# A nanobody against the helical face of TsaE

An arginine projects from a helix of TsaE, the tRNA threonylcarbamoyladenosine biosynthesis protein of Gammaproteobacteria, beside a second helix lined with aliphatic and polar side chains. This surface is the site for a 119-residue nanobody. All structures and binding outcomes here come from computation, and none from experiment.

Target sequence: MKIENELEMLQAGAVFAKGLRPGLLIFLIGDLGAGKTTFVRGVLRALGHVGAVKSPTYNIVEPYELDNQLFYHFDLYRVSDAEELEYMGIRDYLRTDTISFVEWPDKGEGILPVADVVINFTINGTKRVLEMVAK

Starting nanobody: QVQLQESGGGLVQSGGSLRLSCAASRNILSFIVMGWYRQAPGNQRELVASIYNKGPTDYVDSVKGRFTISRDIAENTVYLQMNSLNPEDTAVYYCKGLTLDRGIVNEYWGKGTQVTVSS

This is the structural model for those sequences.
């Protein structure tokens, strides 16, 4: 799927939101500036969120509650050792009644469970390419 | 088929205001997102403002604080209130709607309405 600009990335997130169900774990794979956070913003907009949506690079996780559904947005960029995720209790976040988006999931290799959906973001000049793989 | 019809464009002095309307032939709550785009001569079409099905809105930085997207669900109409217009806002403005029908994403565009801001 080719994405021409930021708006189309928001729209891709909004479309993806229509297929969400409780318990989904979604990995977002791509370089800095590839549109991962913009995609999450589109999802949350489609679900009624009006506030800022920033990547939680320092806090690692940002919760959102929309219509009694709990969402977590993780950014593992600053994680240097996957065992840090054990110490923060990441398994308590990844429940059958939550939906989680994980940026930089390779930082959690060995600790993170298998994702239900993997989204690959590729930079192509001013454009982006999304590839979605469901498991 | 789905039809989107813009109106409300015209000539306005710098600092003035215009209100654009986009009448839809389909319940506007059936769209995942609706929005306003603009295209100045020689440029690519660009997003101005979006309104999502559940009510949230987004704006490009160049129009924040000056433009407001809104809707009237009973009239199946989306609006763009444009205040503090400047000549850089001169463009053809297009209404767009996005639907998801049986897993297929469809885009619908209006014909556009001209906005000209004189210095």
């Amino acid at each position: 799927m080719k994405i021409e600009n930021e708006l189309e990335m928001l729209q891709a997130g909004a479309v993806f939101a229509k297929g969400l169900r409780p318990g989904l774990l979604i990995f977002l794979i791509g370089d800095l500036g590839a549109g991962k956070t913009t995609f999450v913003r589109g999802v949350l907009r489609a679900l009624g969120h009006v506030g800022a949506v920033k990547s939680p690079t320092y806090n690692i996780v940002e919760p959102y509650e929309l219509d009694n559904q709990l969402f977590y947005h993780f950014d593992l960029y600053r994680v240097s050792d996957a065992e840090e995720l054990e110490y923060m209790g990441i398994r308590d976040y990844l429940r059958t009644d939550t939906i989680s988006f994980v940026e930089w999931p390779d930082k959690g290799e060995g600790i993170l469970p298998v994702a239900d959906v993997v989204i690959n973001f590729t930079i192509n000049g001013t454009k982006r390419v999304l590839e979605m793989v469901a498991k | 088929q789905v039809q989107l019809q813009e109106s409300g464009g015209g000539l306005v002095q710098s600092g003035g205001s215009l209100r654009l309307s986009c009448a839809a032939s389909r319940n506007i709550l059936s769209f995942i997102v609706m929005g306003w785009y603009r295209q100045a001569p020689g440029n690519q079409r660009e997003l101005v403002a979006s309104i999502y099905n559940k009510g949230p809105t987004d704006y490009v930085d160049s129009v924040k604080g000056r433009f407001t997207i809104s809707r009237d669900i009973a009239e199946n109409t989306v609006y763009l209130q444009m205040n503090s217009l400047n000549p850089e806002d001169t463009a053809v403005y297009y209404c767009k709607g996005l639907t998801l029908d049986r897993g297929i994403v469809n885009e619908y565009w209006g014909k556009g309405t001209q906005v000209t801001v004189s210095s």

Numbering is sequential along each chain and follows no antibody scheme. The arginine is target Arg45, met at the start by binder Tyr52, Pro56 and Asp58. Each mutant is built on, and compared with, the best design so far, called the reference.

## CDR2 and the surroundings of target Arg45

Tyr59Asp replaces a binder CDR2 residue that has no lasting contact with TsaE. It yields a binder predicted to grip the target less firmly than the reference. The aspartate finds no steady partner either, so the contacts do not explain the loss.

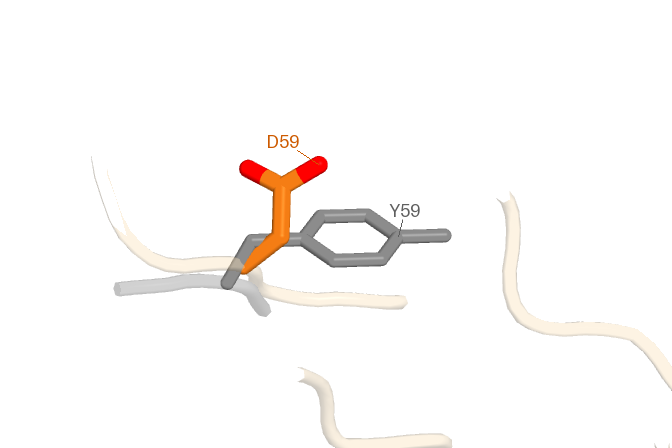
Tyr59Asp, with the old side chain gray and the new one orange; target residues, blue in close-ups, are too distant to appear here. Only one of the repeated predictions is pictured each time, with dashes for its possible hydrogen bonds; the text follows the consensus of the predictions, so the two can differ.

Tyr52Phe removes the hydroxyl from a CDR2 ring that rests on target Ala14 and Arg45. Introducing it is expected to lower binding sharply. The mutant cannot be placed reliably on the target, which suggests that the hydroxyl matters without showing how.

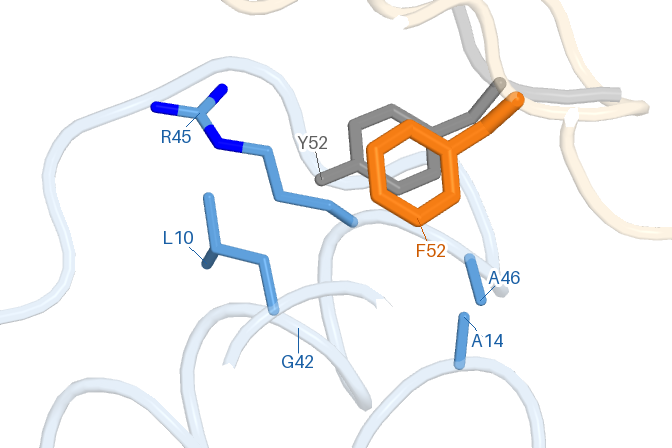
Tyr52Phe, with target Leu10, Ala14, Gly42, Arg45 and Ala46.

## The CDR loops across the two helices

The next change is Leu100Tyr in CDR3, where the leucine lies against target Lys18. The modelled hold is neither tighter nor looser, and the reference stays. Tyrosine meets the same lysine, whose long aliphatic stem can probably accommodate either side chain.

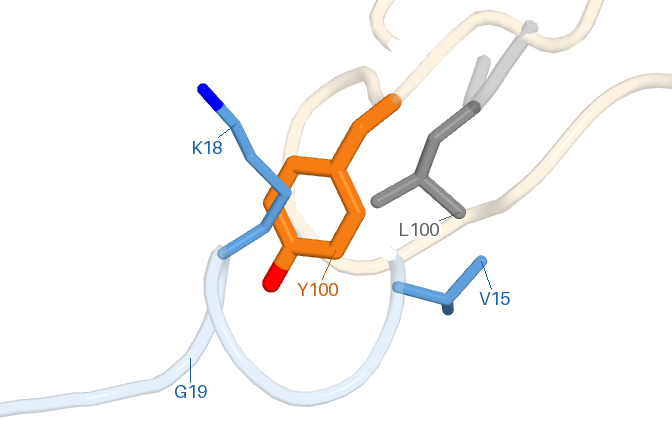
Leu100Tyr, with target Val15, Lys18 and Gly19.

Ile32Leu and Asp58Pro come together. Binder Ile32, in CDR1, touches target Ala14 and Lys18, while Asp58, in CDR2, forms a salt bridge with target Arg45. In silico, affinity declines steeply relative to the reference. No dependable pose emerges. Proline removes the charge and restricts the backbone, a plausible cause, but the effects of the replacements cannot be separated.

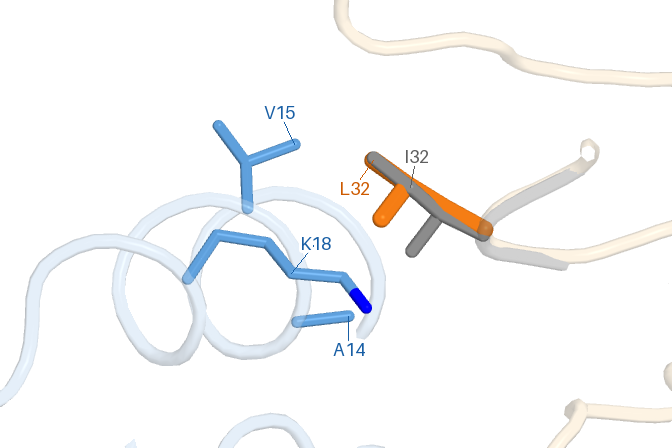
Ile32Leu, laid onto the earlier design's pose, with target Ala14, Val15 and Lys18.

Ser50Ile alters a CDR2 serine that only grazes target Leu7, and Asp58Trp replaces the binder's salt-bridging aspartate. For this pair, the computed verdict is strongly unfavorable. The binding geometry becomes uncertain. Tryptophan cannot balance the charge of target Arg45, though added bulk at either position could also contribute.

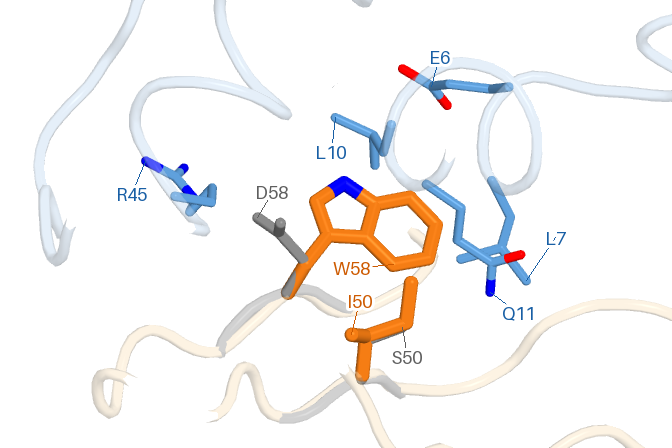
Ser50Ile and Asp58Trp, laid onto the earlier design's pose, with target Leu7, Leu10, Gln11 and Arg45.

Ser50Tyr and Asp58Asn change the same binder positions, facing target Leu7 and Arg45 respectively. Predicted affinity is greatly diminished versus the reference. Again the complex is poorly defined. Asparagine keeps roughly the shape of aspartate without its charge, which hints that the salt bridge matters, but the tyrosine may share the blame.

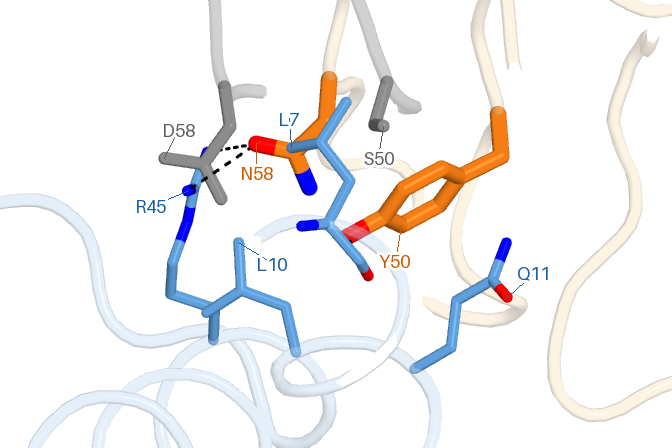
Ser50Tyr and Asp58Asn, with target Leu7, Leu10, Gln11 and Arg45.

Ile32Trp and Tyr52Glu replace binder residues that flank target Ala14 and also touch target Lys18 and Arg45, respectively. They yield a binder modelled to grip far less firmly. No trustworthy placement is found. Tryptophan may crowd the helix, and glutamate gives up an aromatic surface; either could be responsible.

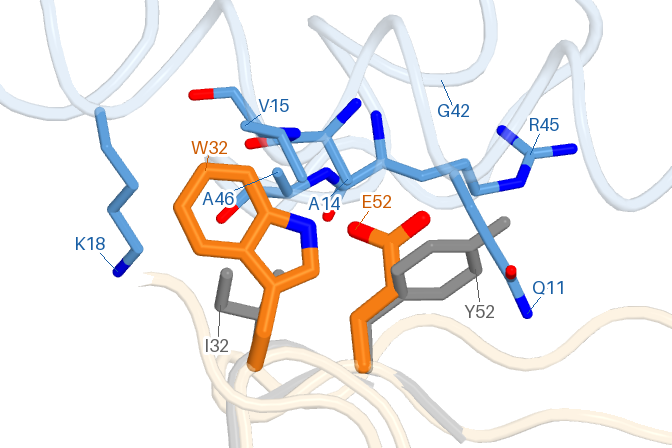
Ile32Trp and Tyr52Glu, laid onto the earlier design's pose, with target Ala14, Val15, Lys18 and Arg45.

Leu98Phe enlarges a CDR3 side chain that leans on target Gln11. Introducing it is predicted to lower binding, so the starting design remains the reference. The ring touches the same glutamine and gains no new partner; perhaps its flat, rigid shape fits less well.

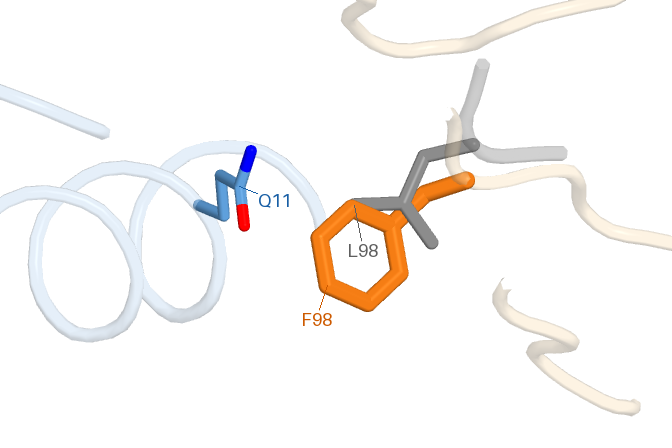
Leu98Phe, with target Gln11.

The next mutant combines Pro56Leu with Leu100Tyr. The CDR2 proline touches target Arg45, Gly48, His49 and Val50, and binder Leu100 touches target Lys18. The predicted hold is tighter, and both replacements enter the reference.

Binder Leu56 keeps only target Arg45 and Gly48, while Tyr100 stays on the lysine. In the binder framework, Gln44 gains a hydrogen bond to target Lys127, and Leu47 gains a backbone hydrogen bond to target Asn5 and contact with target Glu8. Binder Tyr52 and Lys54 let go of target Arg45 and Gly48, respectively. Since Leu100Tyr alone is neutral, the gain probably comes from Pro56Leu or the combination, perhaps by letting the framework settle closer.

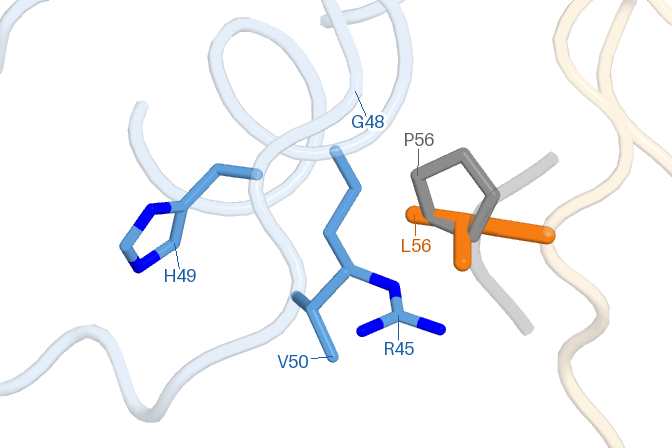
Pro56Leu, with target Arg45, Gly48, His49 and Val50.

Ile32Val shortens the CDR1 residue that now rests on target Ala14, Val15 and Lys18. Computed affinity improves over the reference, and the valine is carried forward. It keeps the same partners. Binder Tyr37 gains a hydrogen bond to target Glu8, while target Gln11 trades its contacts with binder Lys96 and Leu98 for a hydrogen bond to binder Ser50 and packing with binder Leu47. The smaller side chain may let the helix seat more comfortably.

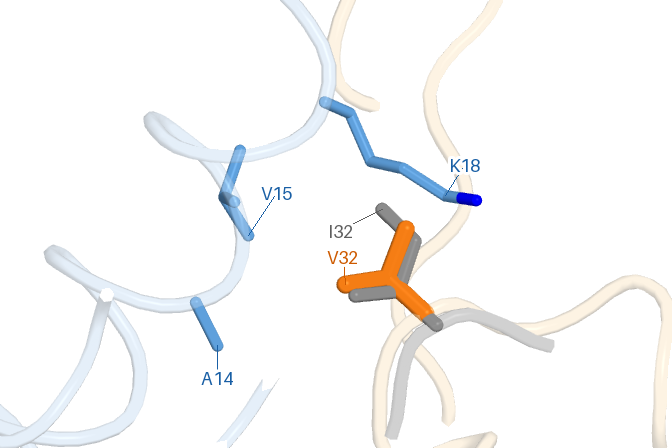
Ile32Val, with target Ala14, Val15 and Lys18.

## CDR2 against the target's Leu7 to Ala14 stretch

Tyr52Phe is now made in the updated reference, where the binder tyrosine touches target Ala14 and Ala46. The predicted binding verdict is strongly unfavorable. Phenylalanine reaches target Leu10, Ala14 and Arg45, and binder Leu56 and Leu98 pick up target Val50 and Gln11, respectively. These contacts do not account for the drop. The hydroxyl appears important in both backgrounds, although no hydrogen bond partner is evident.

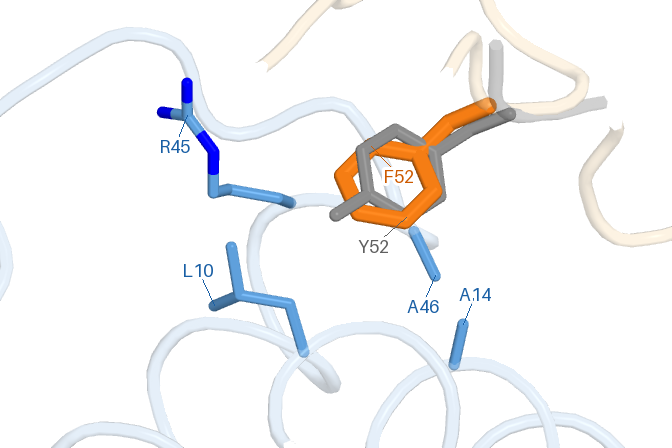
Tyr52Phe, with target Leu10, Ala14, Arg45 and Ala46.

Ser50Leu replaces a binder serine that by now touches target Leu7 and hydrogen bonds to target Gln11. Modelled affinity is improved, and this mutant becomes the reference. Leucine packs against both target residues, and the glutamine gains a hydrogen bond from binder Tyr37 and contact with binder Leu98. Binder Val32, Val33 and Asp58 lose touch with target Ala14, Gln11 and Leu7, respectively. The likely benefit is more buried nonpolar surface while the glutamine still has a polar partner.

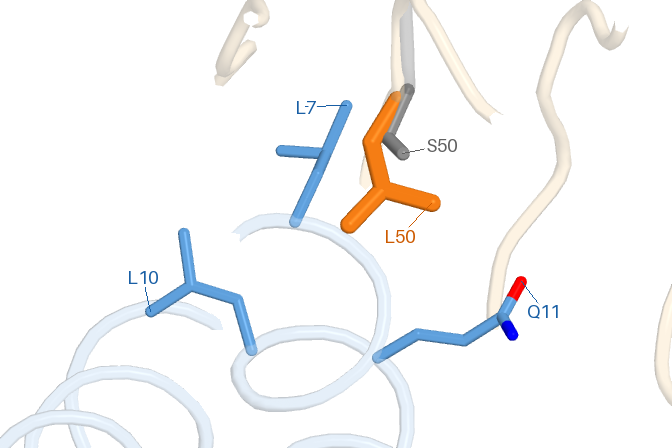
Ser50Leu, with target Leu7, Leu10 and Gln11.

Leu50Ala cuts the binder side chain covering target Leu7 and Gln11 back to a methyl group. It yields a binder expected to grip much less firmly than the reference. Alanine only brushes the glutamine, and binder Leu47 loses its contacts with target Asn5, Glu8 and Gln11, although binder Val32, Val33 and Asp58 regain theirs. An unfilled space here plausibly unsettles the neighboring framework.

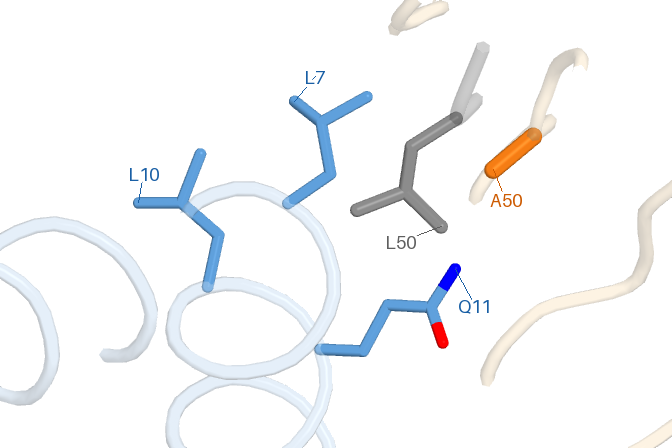
Leu50Ala, with target Leu7, Leu10 and Gln11.

Leu50Phe puts a ring where the binder leucine meets target Leu7 and Gln11. Introducing it leaves predicted binding intact, and the reference keeps leucine. The ring also reaches target Leu10, while target Gln11 regains binder Val33 but loses its hydrogen bond to binder Tyr37. Extra packing may offset the lost bond.

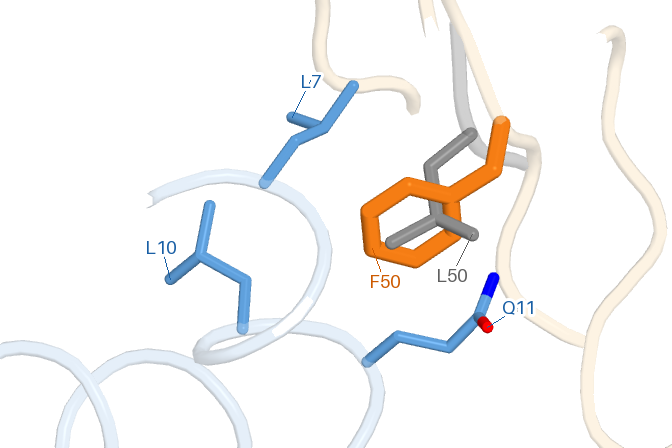
Leu50Phe, with target Leu7, Leu10 and Gln11.

The next change, Tyr52Ser, removes the binder ring that currently lies on target Ala14, Arg45 and Ala46. The computed hold is far looser. Serine scarcely reaches the arginine, and a new contact between binder Lys54 and target Gly48 does not compensate. Taken with the phenylalanine mutants, this suggests that the position needs both the ring and its hydroxyl.

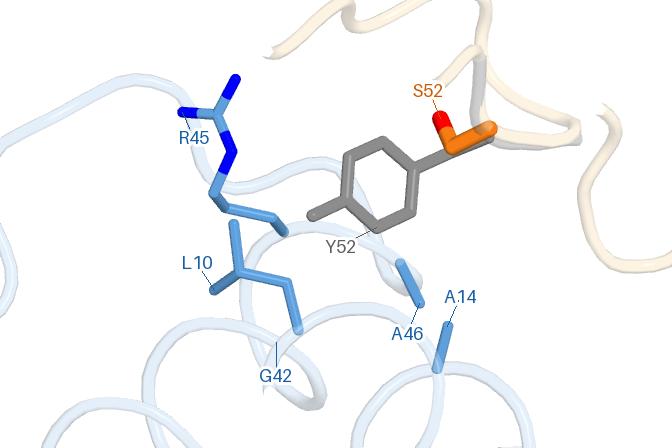
Tyr52Ser, with target Leu10, Ala14, Gly42, Arg45 and Ala46.

Leu50Ile moves the branch point of the binder side chain that touches target Leu7 and Gln11. In silico, affinity is on par with the reference, which is unchanged. Isoleucine keeps only target Leu7, and target Gln11 again exchanges its bond to binder Tyr37 for contact with binder Val33. Hydrophobic bulk seems to matter more here than exact shape.

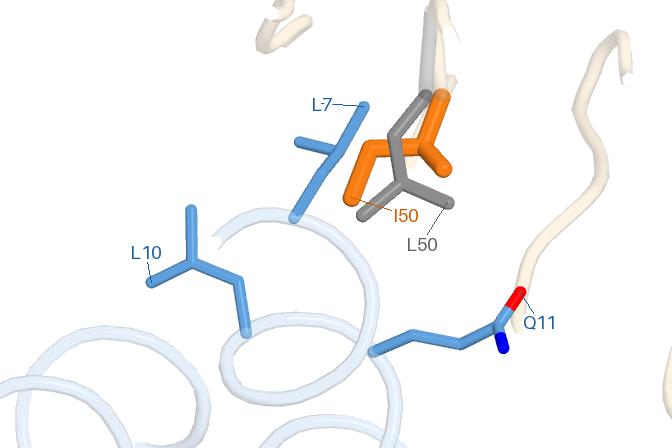
Leu50Ile, with target Leu7, Leu10 and Gln11.

## CDR3 beside target Lys18

Tyr100Phe takes the hydroxyl off the CDR3 ring resting on target Lys18. Predicted affinity is retained, and tyrosine stays in the reference. Phenylalanine touches target Lys18 and Gly19, and binder Leu98 picks up target Val15. This position seems to supply mainly packing, with little role for the hydroxyl.

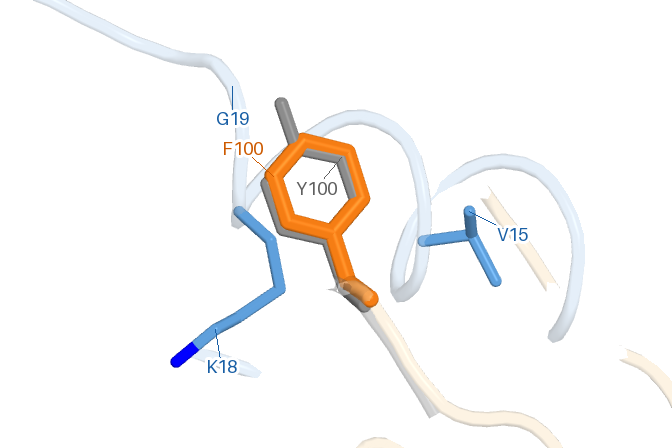
Tyr100Phe, with target Val15, Lys18 and Gly19.

## The whole interface

The best design carries Ile32Val, Ser50Leu, Pro56Leu and Leu100Tyr. It is predicted to bind far better than the starting nanobody, and its interface is modelled with confidence.

Final nanobody: QVQLQESGGGLVQSGGSLRLSCAASRNILSFVVMGWYRQAPGNQRELVALIYNKGLTDYVDSVKGRFTISRDIAENTVYLQMNSLNPEDTAVYYCKGLTYDRGIVNEYWGKGTQVTVSS

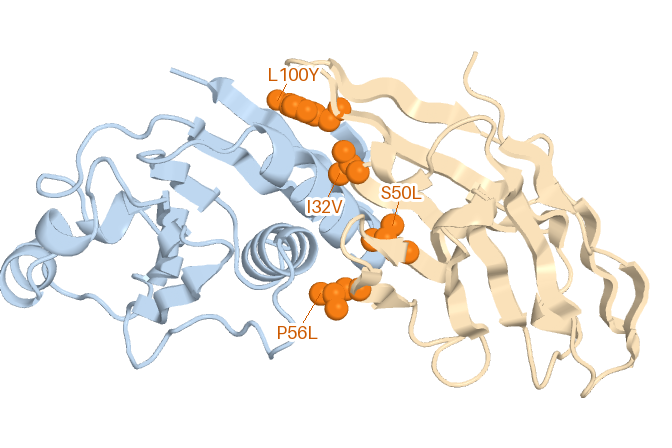
The final complex, with the target pale blue, the binder pale orange and the side chains that differ from the start as orange spheres.

The predictions favor a binder whose CDR2 surrounds target Arg45, with tyrosine at position 52, a salt-bridging aspartate at 58 and, at least alongside Tyr100, leucine at 56. Against the target helix running from Leu7 to Lys18, they favor a sizeable hydrophobic residue at binder position 50 (leucine, isoleucine or phenylalanine), a compact valine at 32, and leucine over phenylalanine at 98. Binder position 100 tolerates leucine, tyrosine or phenylalanine in the backgrounds tried.

Polar contacts complete the modelled interface, though no replacement tests them: binder Tyr37 with target Glu8 and Gln11, binder Gln44 with target Lys127, the backbone of binder Leu47 with target Asn5, and binder Lys54 with target Asp67.

In the binder, the predictions argue against removing the ring or hydroxyl of Tyr52, shrinking position 50, or putting aspartate at 59. They also favor keeping Asp58, with less certainty, because every mutant that loses it carries a second replacement.